# Designing a nanobody against a DUF1364 domain-containing protein

Target, a DUF1364 domain-containing protein from Pseudomonadota: MTDLRKLARGQPCQLRLPGICNHDNETTVLAHVKAGWCGSSKPPDICGIWMCSNCHDVFDGRRYSEYSRTELDAEALRALTQQLVWYVRHGVVRW

Starting nanobody, numbered sequentially along the chain: QVQLVESGGGLVQAGDSLRVSCAGSGFTFSKVVMGWFRQAPGKEREFVASILSRGYPLYADSVRGRFTISRDNAESMMYLQMNSLKPEDTAVYYCAAYNPYDPSSYFYPEYAYWGQGTQVTVSS

Predicted complex (target, then binder):
């Protein structure tokens, strides 16, 4: 079984927010996306995006930016779809 | 100029083992994601295995447990050890790479560099 958190190490940031992204693959983690999530439980790892430390802090609200929540969620949607294609291509997700 | 050169293909019998190799040049080998893809006649090219720059391996379900990918950054080599070979593994095997630190990879990290392939044939 693929460990999605370990897989994220060294990956390019998929959020890549202009003016925020540090483009430093060494900071990349699997960041869980809670857009539309309505529970106390964490989203599963498959609902995670590879994010550099800067984009992660902005996305989770730990760091201020000019991006609205709607803009951040739209970028997360783009990133998730691109990352799903990568997962299928590399045998992480069967299609 | 980036070059990827596969070697080690051949004709073997079902149940045999075979090791294919990929020699890389023209780039910083330790920074790239390397992979093996294969294409049988009349079929689309399919993913076989990859090894991330940090050494994390990924395998297609069809080869998991039978194939082992590895890399030797000092020699700029990637290997695919193929055990318990089946006739279904018959294909041209391609070495591929991309550099996740290259800005061109920021938008869509796809394999940018490809070798010419090495034939692996498994007879029943």
């Amino acid at each position: 079984m693929t460990d999605l958190r370990k897989l994220a190490r060294g990956q390019p940031c998929q959020l890549r927010l202009p003016g925020i992204c540090n483009h430093d693959n060494e900071t990349t983690v699997l960041a869980h996306v809670k857009a539309g999530w309505c529970g106390s439980s964490k989203p599963p790892d498959i609902c995670g995006i590879w994010m550099c430390s800067n984009c992660h802090d902005v996305f989770d609200g730990r760091r201020y930016s000019e991006y609205s929540r709607t803009e951040l969620d739209a970028e997360a949607l783009r990133a998730l779809t691109q990352q799903l294609v990568w997962y299928v291509r590399h045998g992480v997700v069967r299609w | 100029q980036v070059q990827l050169v596969e070697s080690g293909g051949g004709l073997v019998q079902a149940g045999d083992s075979l090791r294919v190799s990929c020699a890389g040049s023209g780039f910083t080998f330790s920074k790239v994601v390397m992979g093996w893809f294969r294409q049988a006649p009349g079929k689309e090219r399919e993913f076989v295995a990859s090894i991330l720059s940090r050494g994390y391996p990924l395998y297609a379900d069809s080869v998991r447990g039978r194939f082992t990918i590895s890399r030797d950054n000092a020699e700029s080599m990637m290997y695919l050890q193929m055990n318990s070979l089946k006739p279904e593994d018959t294909a041209v095997y391609y070495c591929a790479a991309y550099n996740p630190y290259d800005p061109s990879s920021y938008f869509y990290p796809e394999y940018a560099y490809w070798g010419q392939g090495t034939q692996v044939t498994v007879s029943s």

All structures and binding effects described here were predicted by computation, and none was measured experimentally.

## R54K and Y98E

The first design replaced the nanobody's R54 in CDR2 with lysine and Y98 in CDR3 with glutamate. Neither original residue had assignable contacts, because the starting nanobody could not be placed reliably on the target.

The pair was predicted to strengthen binding and was carried forward. K54 lay against target R9 and G10 and formed a salt bridge with E26, while E98 hydrogen-bonded to target W86 and H90. Both charges thus found suitable partners, although their separate contributions could not be distinguished.

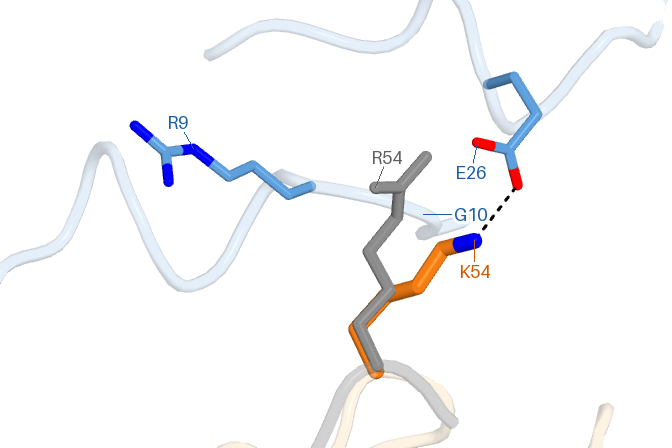
R54K beside target R9, G10 and E26, with the old side chain in gray, the new one in orange and target residues in blue. Only one of the repeated predictions is pictured each time, with dashes for its possible hydrogen bonds; a bond that most other predictions lack is treated as absent in the text.

## L58I and Y59K

Two neighbors in CDR2 were replaced together. L58 had nestled among target L7, W86, H90 and V92, whereas Y59 only grazed G91.

Predicted binding weakened greatly, and the pair was dropped. No reliable binding arrangement remained. Isoleucine branches closer to the backbone than leucine and may have fitted this largely hydrophobic patch poorly, but the new lysine could also have been responsible.

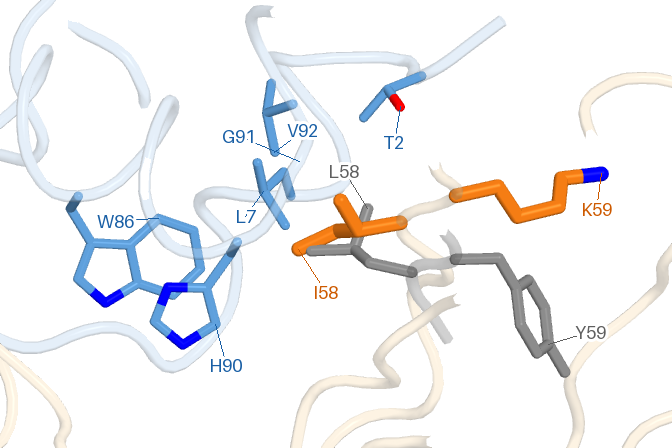
L58I and Y59K with target L7, W86, H90, G91 and V92.

## E98L

In the best design so far, E98 of CDR3 formed hydrogen bonds with target W86 and H90. This design put leucine there.

The replacement was predicted to weaken binding severely, so glutamate stayed. The nanobody no longer had a well-defined position on the target. A carboxylate can accept hydrogen bonds from the ring NH groups of tryptophan and histidine, and leucine's inability to do so probably explained the loss.

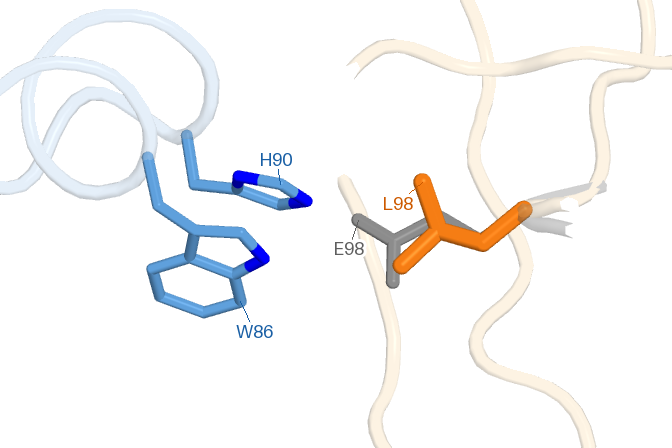
E98L laid onto the earlier design's pose, beside target W86 and H90.

## Y56L

Y56 in CDR2 rested against target K6 and L7 and hydrogen-bonded to the backbone of D3. It was exchanged for leucine.

Binding was predicted to weaken, and tyrosine was retained. The variant's placement was too uncertain to assign contacts. Leucine lacks both the broad ring and the hydroxyl group, so it probably could not combine packing with a hydrogen bond as tyrosine had.

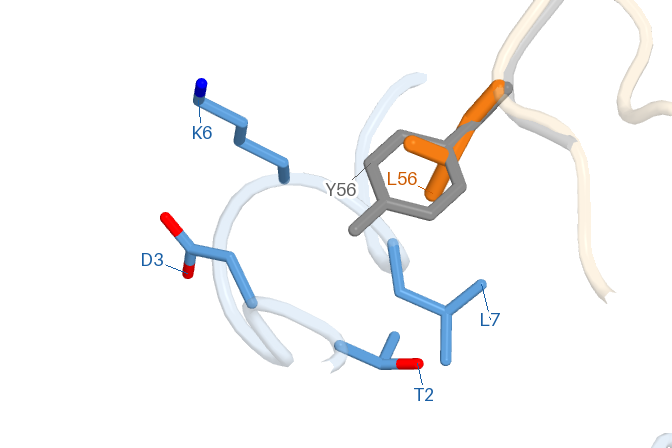
Y56L near target T2, D3, K6 and L7.

## Y108G

The ring of Y108 in CDR3 lay against target Q14 and Q82. Replacement with glycine removed the side chain altogether.

This was predicted to strengthen binding, giving a new best design. The backbones of G108 and nanobody Y106 both hydrogen-bonded to target Q82. Elsewhere, nanobody S50 gained a hydrogen bond to target H90 as Y111 lost its own, and nanobody Y101 stopped packing against target R16. Glycine's small size and flexibility may have let the loop bring its backbone closer to Q82.

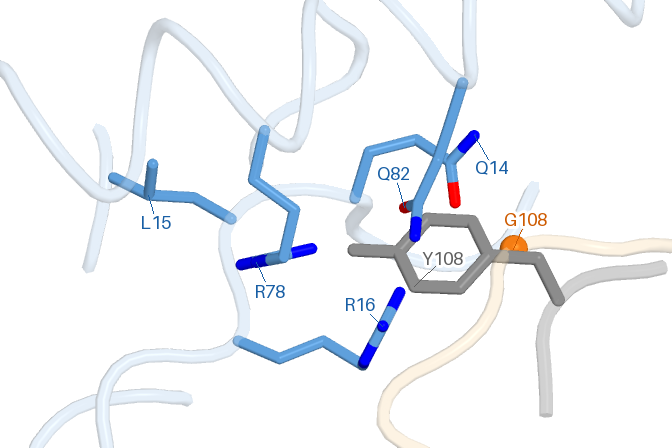
Y108G with target Q14, R16 and Q82.

## E98L with G108 in place

Leucine was tried again at position 98, now in the nanobody carrying G108. E98 had kept its hydrogen bonds to target W86 and H90.

Once more the prediction was for much weaker binding, and the replacement was rejected. No dependable pose emerged, suggesting that the new backbone bonds in CDR3 could not compensate for the missing glutamate.

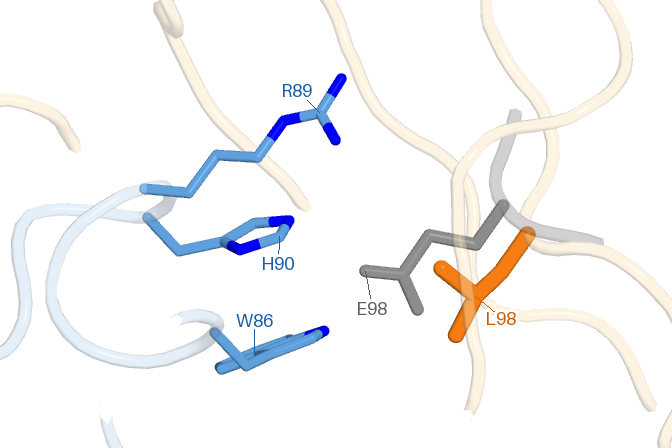
E98L alongside target W86, R89 and H90.

## P103Q and S105D

Within CDR3, P103 touched target H23, and the backbone of S105 hydrogen-bonded to target R16. They became glutamine and aspartate, respectively.

Predicted binding was essentially unchanged, and neither replacement was kept. Q103 packed against target P12 and R16 and bonded to R16 through its backbone, while D105 only brushed R16 and Q82. The loop seemed to have traded one set of contacts for a comparable one, with no salt bridge from the added charge.

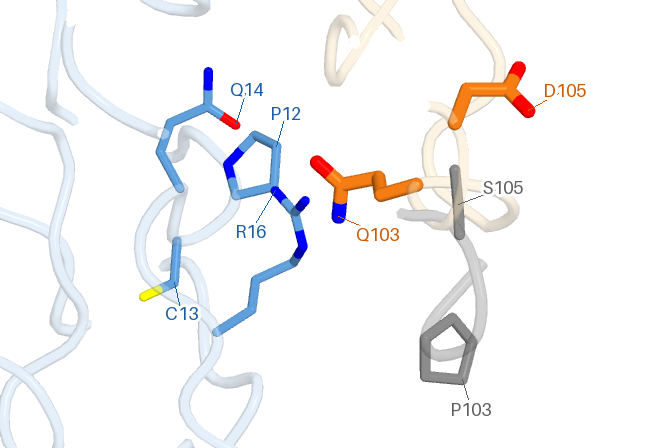
P103Q and S105D near target P12, Q14 and R16, with the old binder laid onto the new pose.

## V33N

V33 in CDR1 made only faint contact with target Q11 and H90. Asparagine took its place.

The replacement was predicted to strengthen binding and joined the best design so far. N33 hydrogen-bonded to target Q11, and nanobody Y111 regained its bond to target H90 while S50 lost its own. An amide can both donate and accept hydrogen bonds, which probably made it a better partner for glutamine than valine had been.

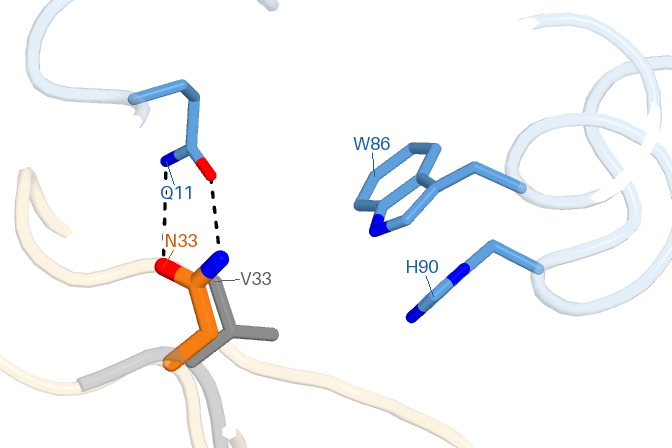
V33N with target Q11, W86 and H90.

## N33T and Y111W

This design put threonine in place of N33, the CDR1 partner of target Q11. It also put tryptophan in place of Y111 in CDR3, which packed against target R89 and H90 and hydrogen-bonded to H90.

Together they were predicted to weaken binding and were discarded. T33 scarcely reached Q11 or H90, and W111 retained only the packing against H90. Nanobody F47 and Y101 gained contacts with target G91 and P12, respectively, while nanobody P109 left target Q14. Threonine's shorter reach, tryptophan's bulk or both may have been at fault.

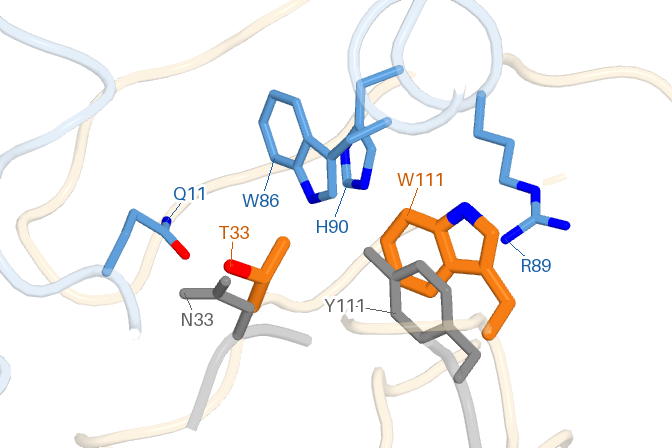
N33T and Y111W with target Q11, W86, R89 and H90.

## L58Y

L58 in CDR2, still surrounded by target L7, W86, H90 and V92, was next replaced on its own with tyrosine.

A large drop in predicted binding followed, and leucine remained. The variant could not be positioned with confidence. A long, rigid ring probably did not fit the space leucine filled. A strict shape requirement would also be consistent with the earlier design containing I58.

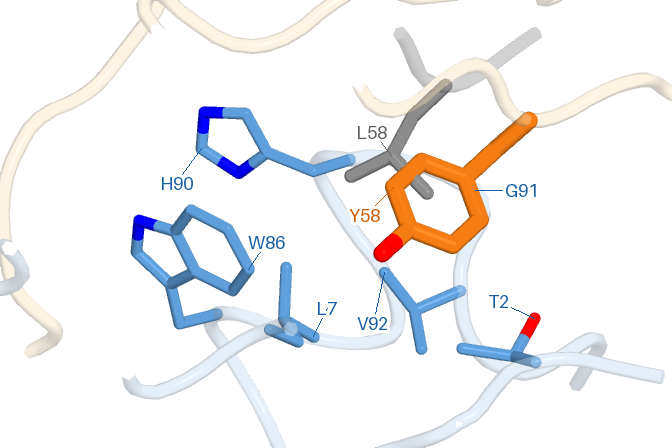
L58Y among target L7, W86, H90 and V92.

## S50H

The small S50 side chain in CDR2 was only lightly touching target H90 at this stage. It was enlarged to histidine.

This was predicted to weaken binding sharply and was not adopted. H50 did pack against target W86 and H90, and nanobody F107 reached target V85. However, nanobody L58 lost its contact with H90, E98 its hydrogen bond to W86, and S105 its backbone bond to target R16. The ring apparently crowded a site that neighboring residues already served well.

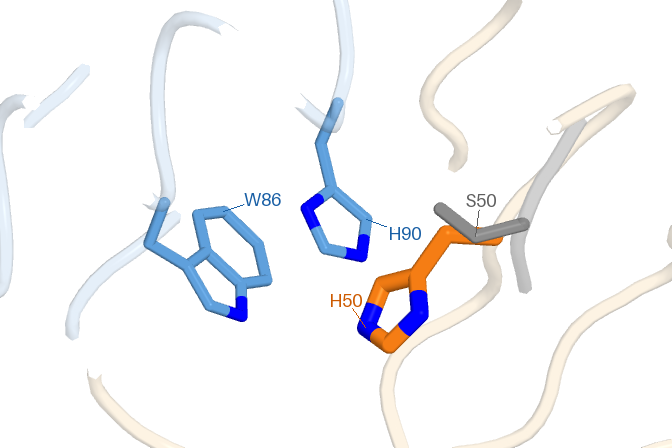
S50H next to target W86 and H90.

## L52H

L52 in CDR2 sat against the hydrophobic side chains of target L7 and W86. This design introduced histidine there.

The nanobody was predicted to bind far more weakly, so the replacement was set aside. No reliable pose was found. A flat, polar ring was probably a poor match for a surface that suited an aliphatic side chain.

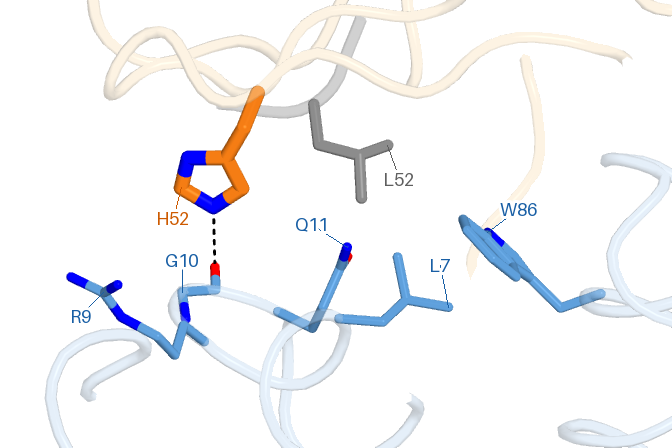
L52H near target L7, Q11 and W86.

## K54R and D102Y

K54 in CDR2, which contacted target R9 and G10 and formed a salt bridge with E26, was returned to arginine. D102 in CDR3, which had no consistent target contact, became tyrosine.

The combination was predicted to weaken binding and was not kept. R54 reproduced lysine's contacts and Y102 packed against target P12 and R16, but nanobody Y56 lost its hydrogen bond to the backbone of target D3. That loss may have mattered, though it could not be attributed to either replacement.

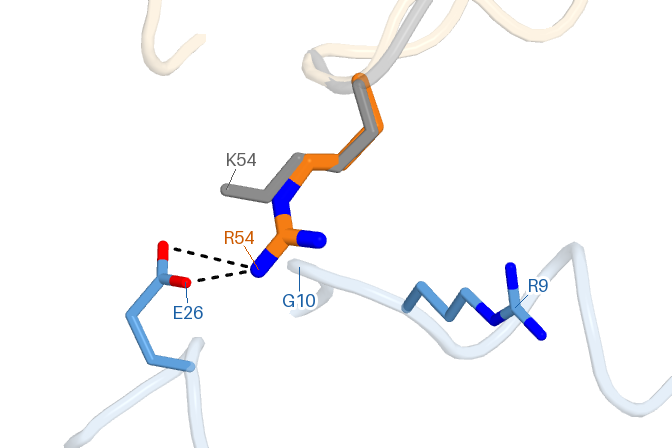
K54R with target R9, G10 and E26.

## L52I

Isoleucine, an isomer of leucine, replaced L52 in CDR2 at its contact with target L7 and W86.

Little change in binding was predicted, and the best design so far kept leucine. I52 touched L7 but no longer W86, while nanobody Y56 shifted its packing from target L7 to D3. Similar size and hydrophobicity probably allowed this small adjustment, where histidine had not been tolerated.

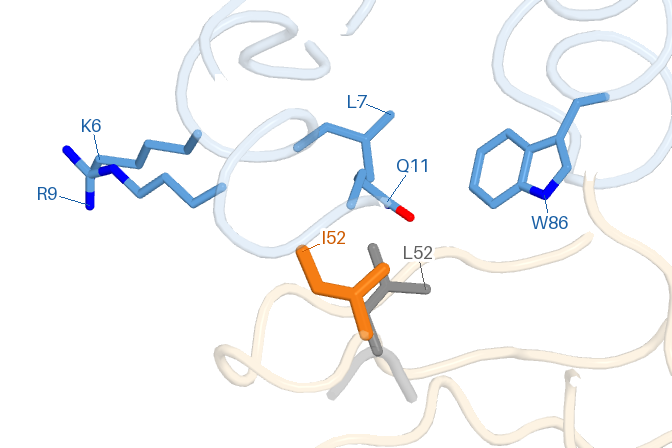
L52I with target K6, L7 and W86.

## F107H

F107 in CDR3 made only a glancing contact with target Q82. It was changed to histidine.

Predicted binding stayed about level, and phenylalanine was left in place. H107 touched Q82 just as lightly. With so little of either ring engaged, the difference in polarity probably mattered little.

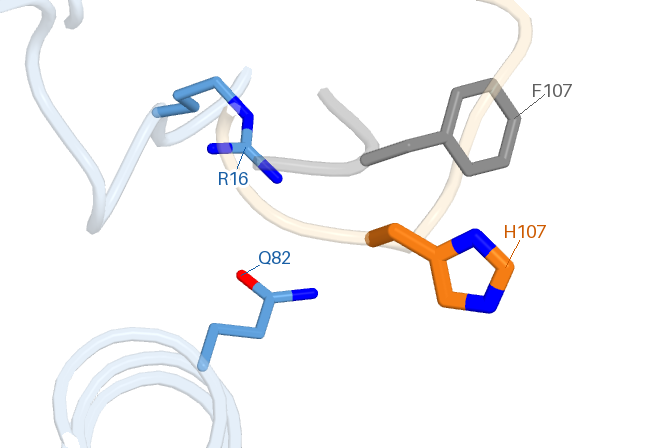
F107H near target R16 and Q82.

## L52W

Tryptophan was then tried in place of L52, the CDR2 residue packed against target L7 and W86.

The replacement was predicted to weaken binding greatly and was abandoned. As with histidine, no convincing placement remained. Tryptophan is hydrophobic but much larger than leucine or isoleucine, so this site appeared to require a compact aliphatic shape as well as nonpolar character.

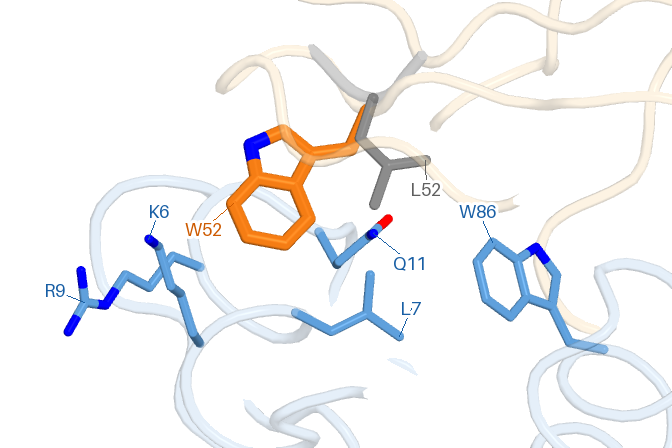
L52W alongside target L7, Q11 and W86.

## Y111F

Y111 in CDR3 lay against target R89 and H90 and hydrogen-bonded to H90. Replacement with phenylalanine removed only its hydroxyl group.

Stronger binding was predicted, and F111 was carried forward. The ring still packed against both residues, while nanobody S50 took over the hydrogen bond to H90. Nanobody F47 gained contact with target G91, and P109 lost contact with target Q14. S50 and Y111 had alternated as partners of H90, so the hydroxyl may have been dispensable. Unlike tryptophan in the earlier pair, phenylalanine preserved the contact with R89.

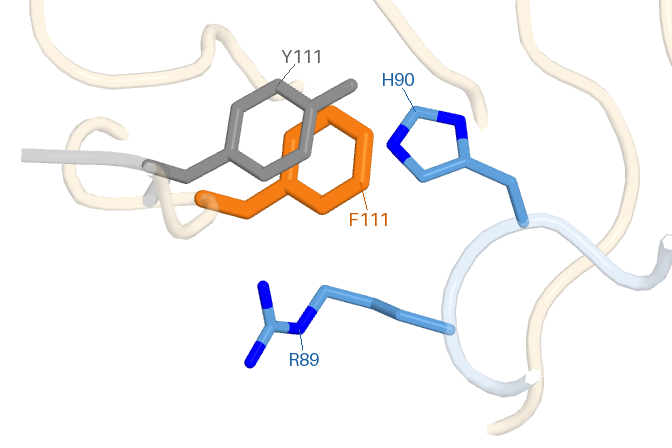
Y111F against target R89 and H90.

## Y101L and P103Y

In CDR3, Y101 rested on target P12 and R16, and P103 just grazed R16. They were replaced with leucine and tyrosine, respectively.

The pair made no appreciable difference to predicted binding and was not retained. L101 had no persistent target contact, and Y103 only brushed target R16 and H23. The contacts did not explain why losing the Y101 packing cost so little, though this stretch may have been peripheral.

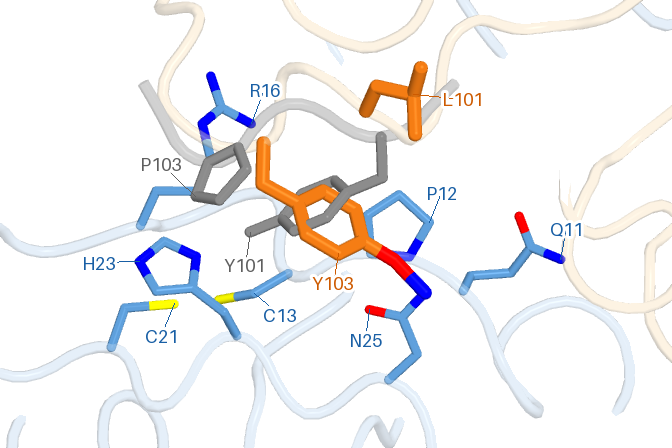
Y101L and P103Y near target P12, R16 and H23.

## N33V

N33 in CDR1, hydrogen-bonded to target Q11, was returned to the original valine.

The reversal was predicted to weaken binding, so asparagine stayed. V33 made only marginal contact with target Q11 and H90, and nanobody S53 also lost its hydrogen bond to Q11. This suggested that asparagine both bonded to Q11 and helped hold it within reach of S53.

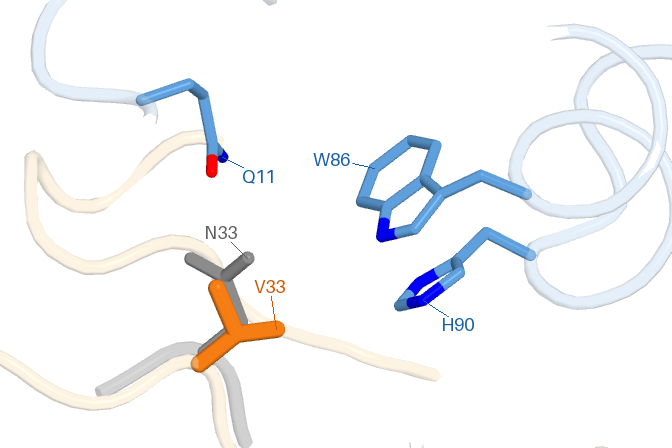
N33V beside target Q11, W86 and H90.

## The best design and what the target wants

The best design overall came from the Y111F step and carried V33N, R54K, Y98E, Y108G and Y111F. It had a confidently modelled interface and was predicted to bind far more strongly than the starting nanobody.

Final sequence: QVQLVESGGGLVQAGDSLRVSCAGSGFTFSKVNMGWFRQAPGKEREFVASILSKGYPLYADSVRGRFTISRDNAESMMYLQMNSLKPEDTAVYYCAAENPYDPSSYFGPEFAYWGQGTQVTVSS

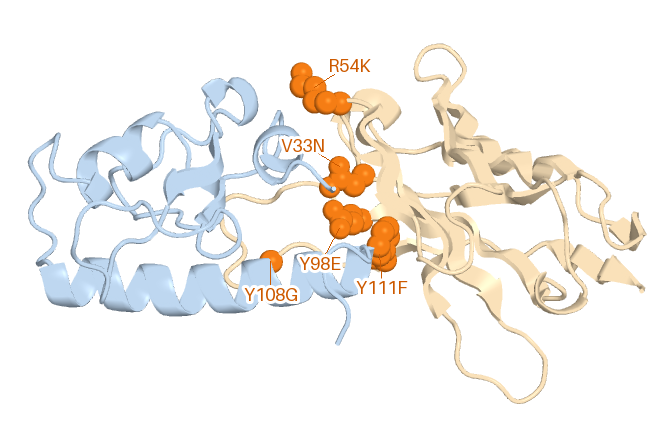
The whole final complex, with the target in pale blue, the binder in pale orange and side chains that differ from the start as orange spheres.

The predictions favored a close fit around target L7, W86 and H90. On the nanobody, this meant leucine or isoleucine at 52, leucine at 58, a small serine at 50, and glutamate at 98 to accept hydrogen bonds from W86 and H90. Phenylalanine at 111 covered target R89 and H90.

Around that center, the predictions favored asparagine at 33, which joined S53 in bonding to target Q11, and tyrosine at 56 against the target's N-terminal residues. Glycine at 108 appeared to help the CDR3 backbone reach target Q82. Nanobody K54 and framework D61 formed salt bridges with target E26 and R94, respectively, although neither was tested alone.

The replacements to avoid, according to the predictions, were rings at 50, 52 or 58, leucine at 56 or 98, and valine at 33. Those tried at 101, 103, 105 and 107 made little difference. Added contacts offered no predicted advantage when they came at the expense of the packing and hydrogen bonds around target W86 and H90.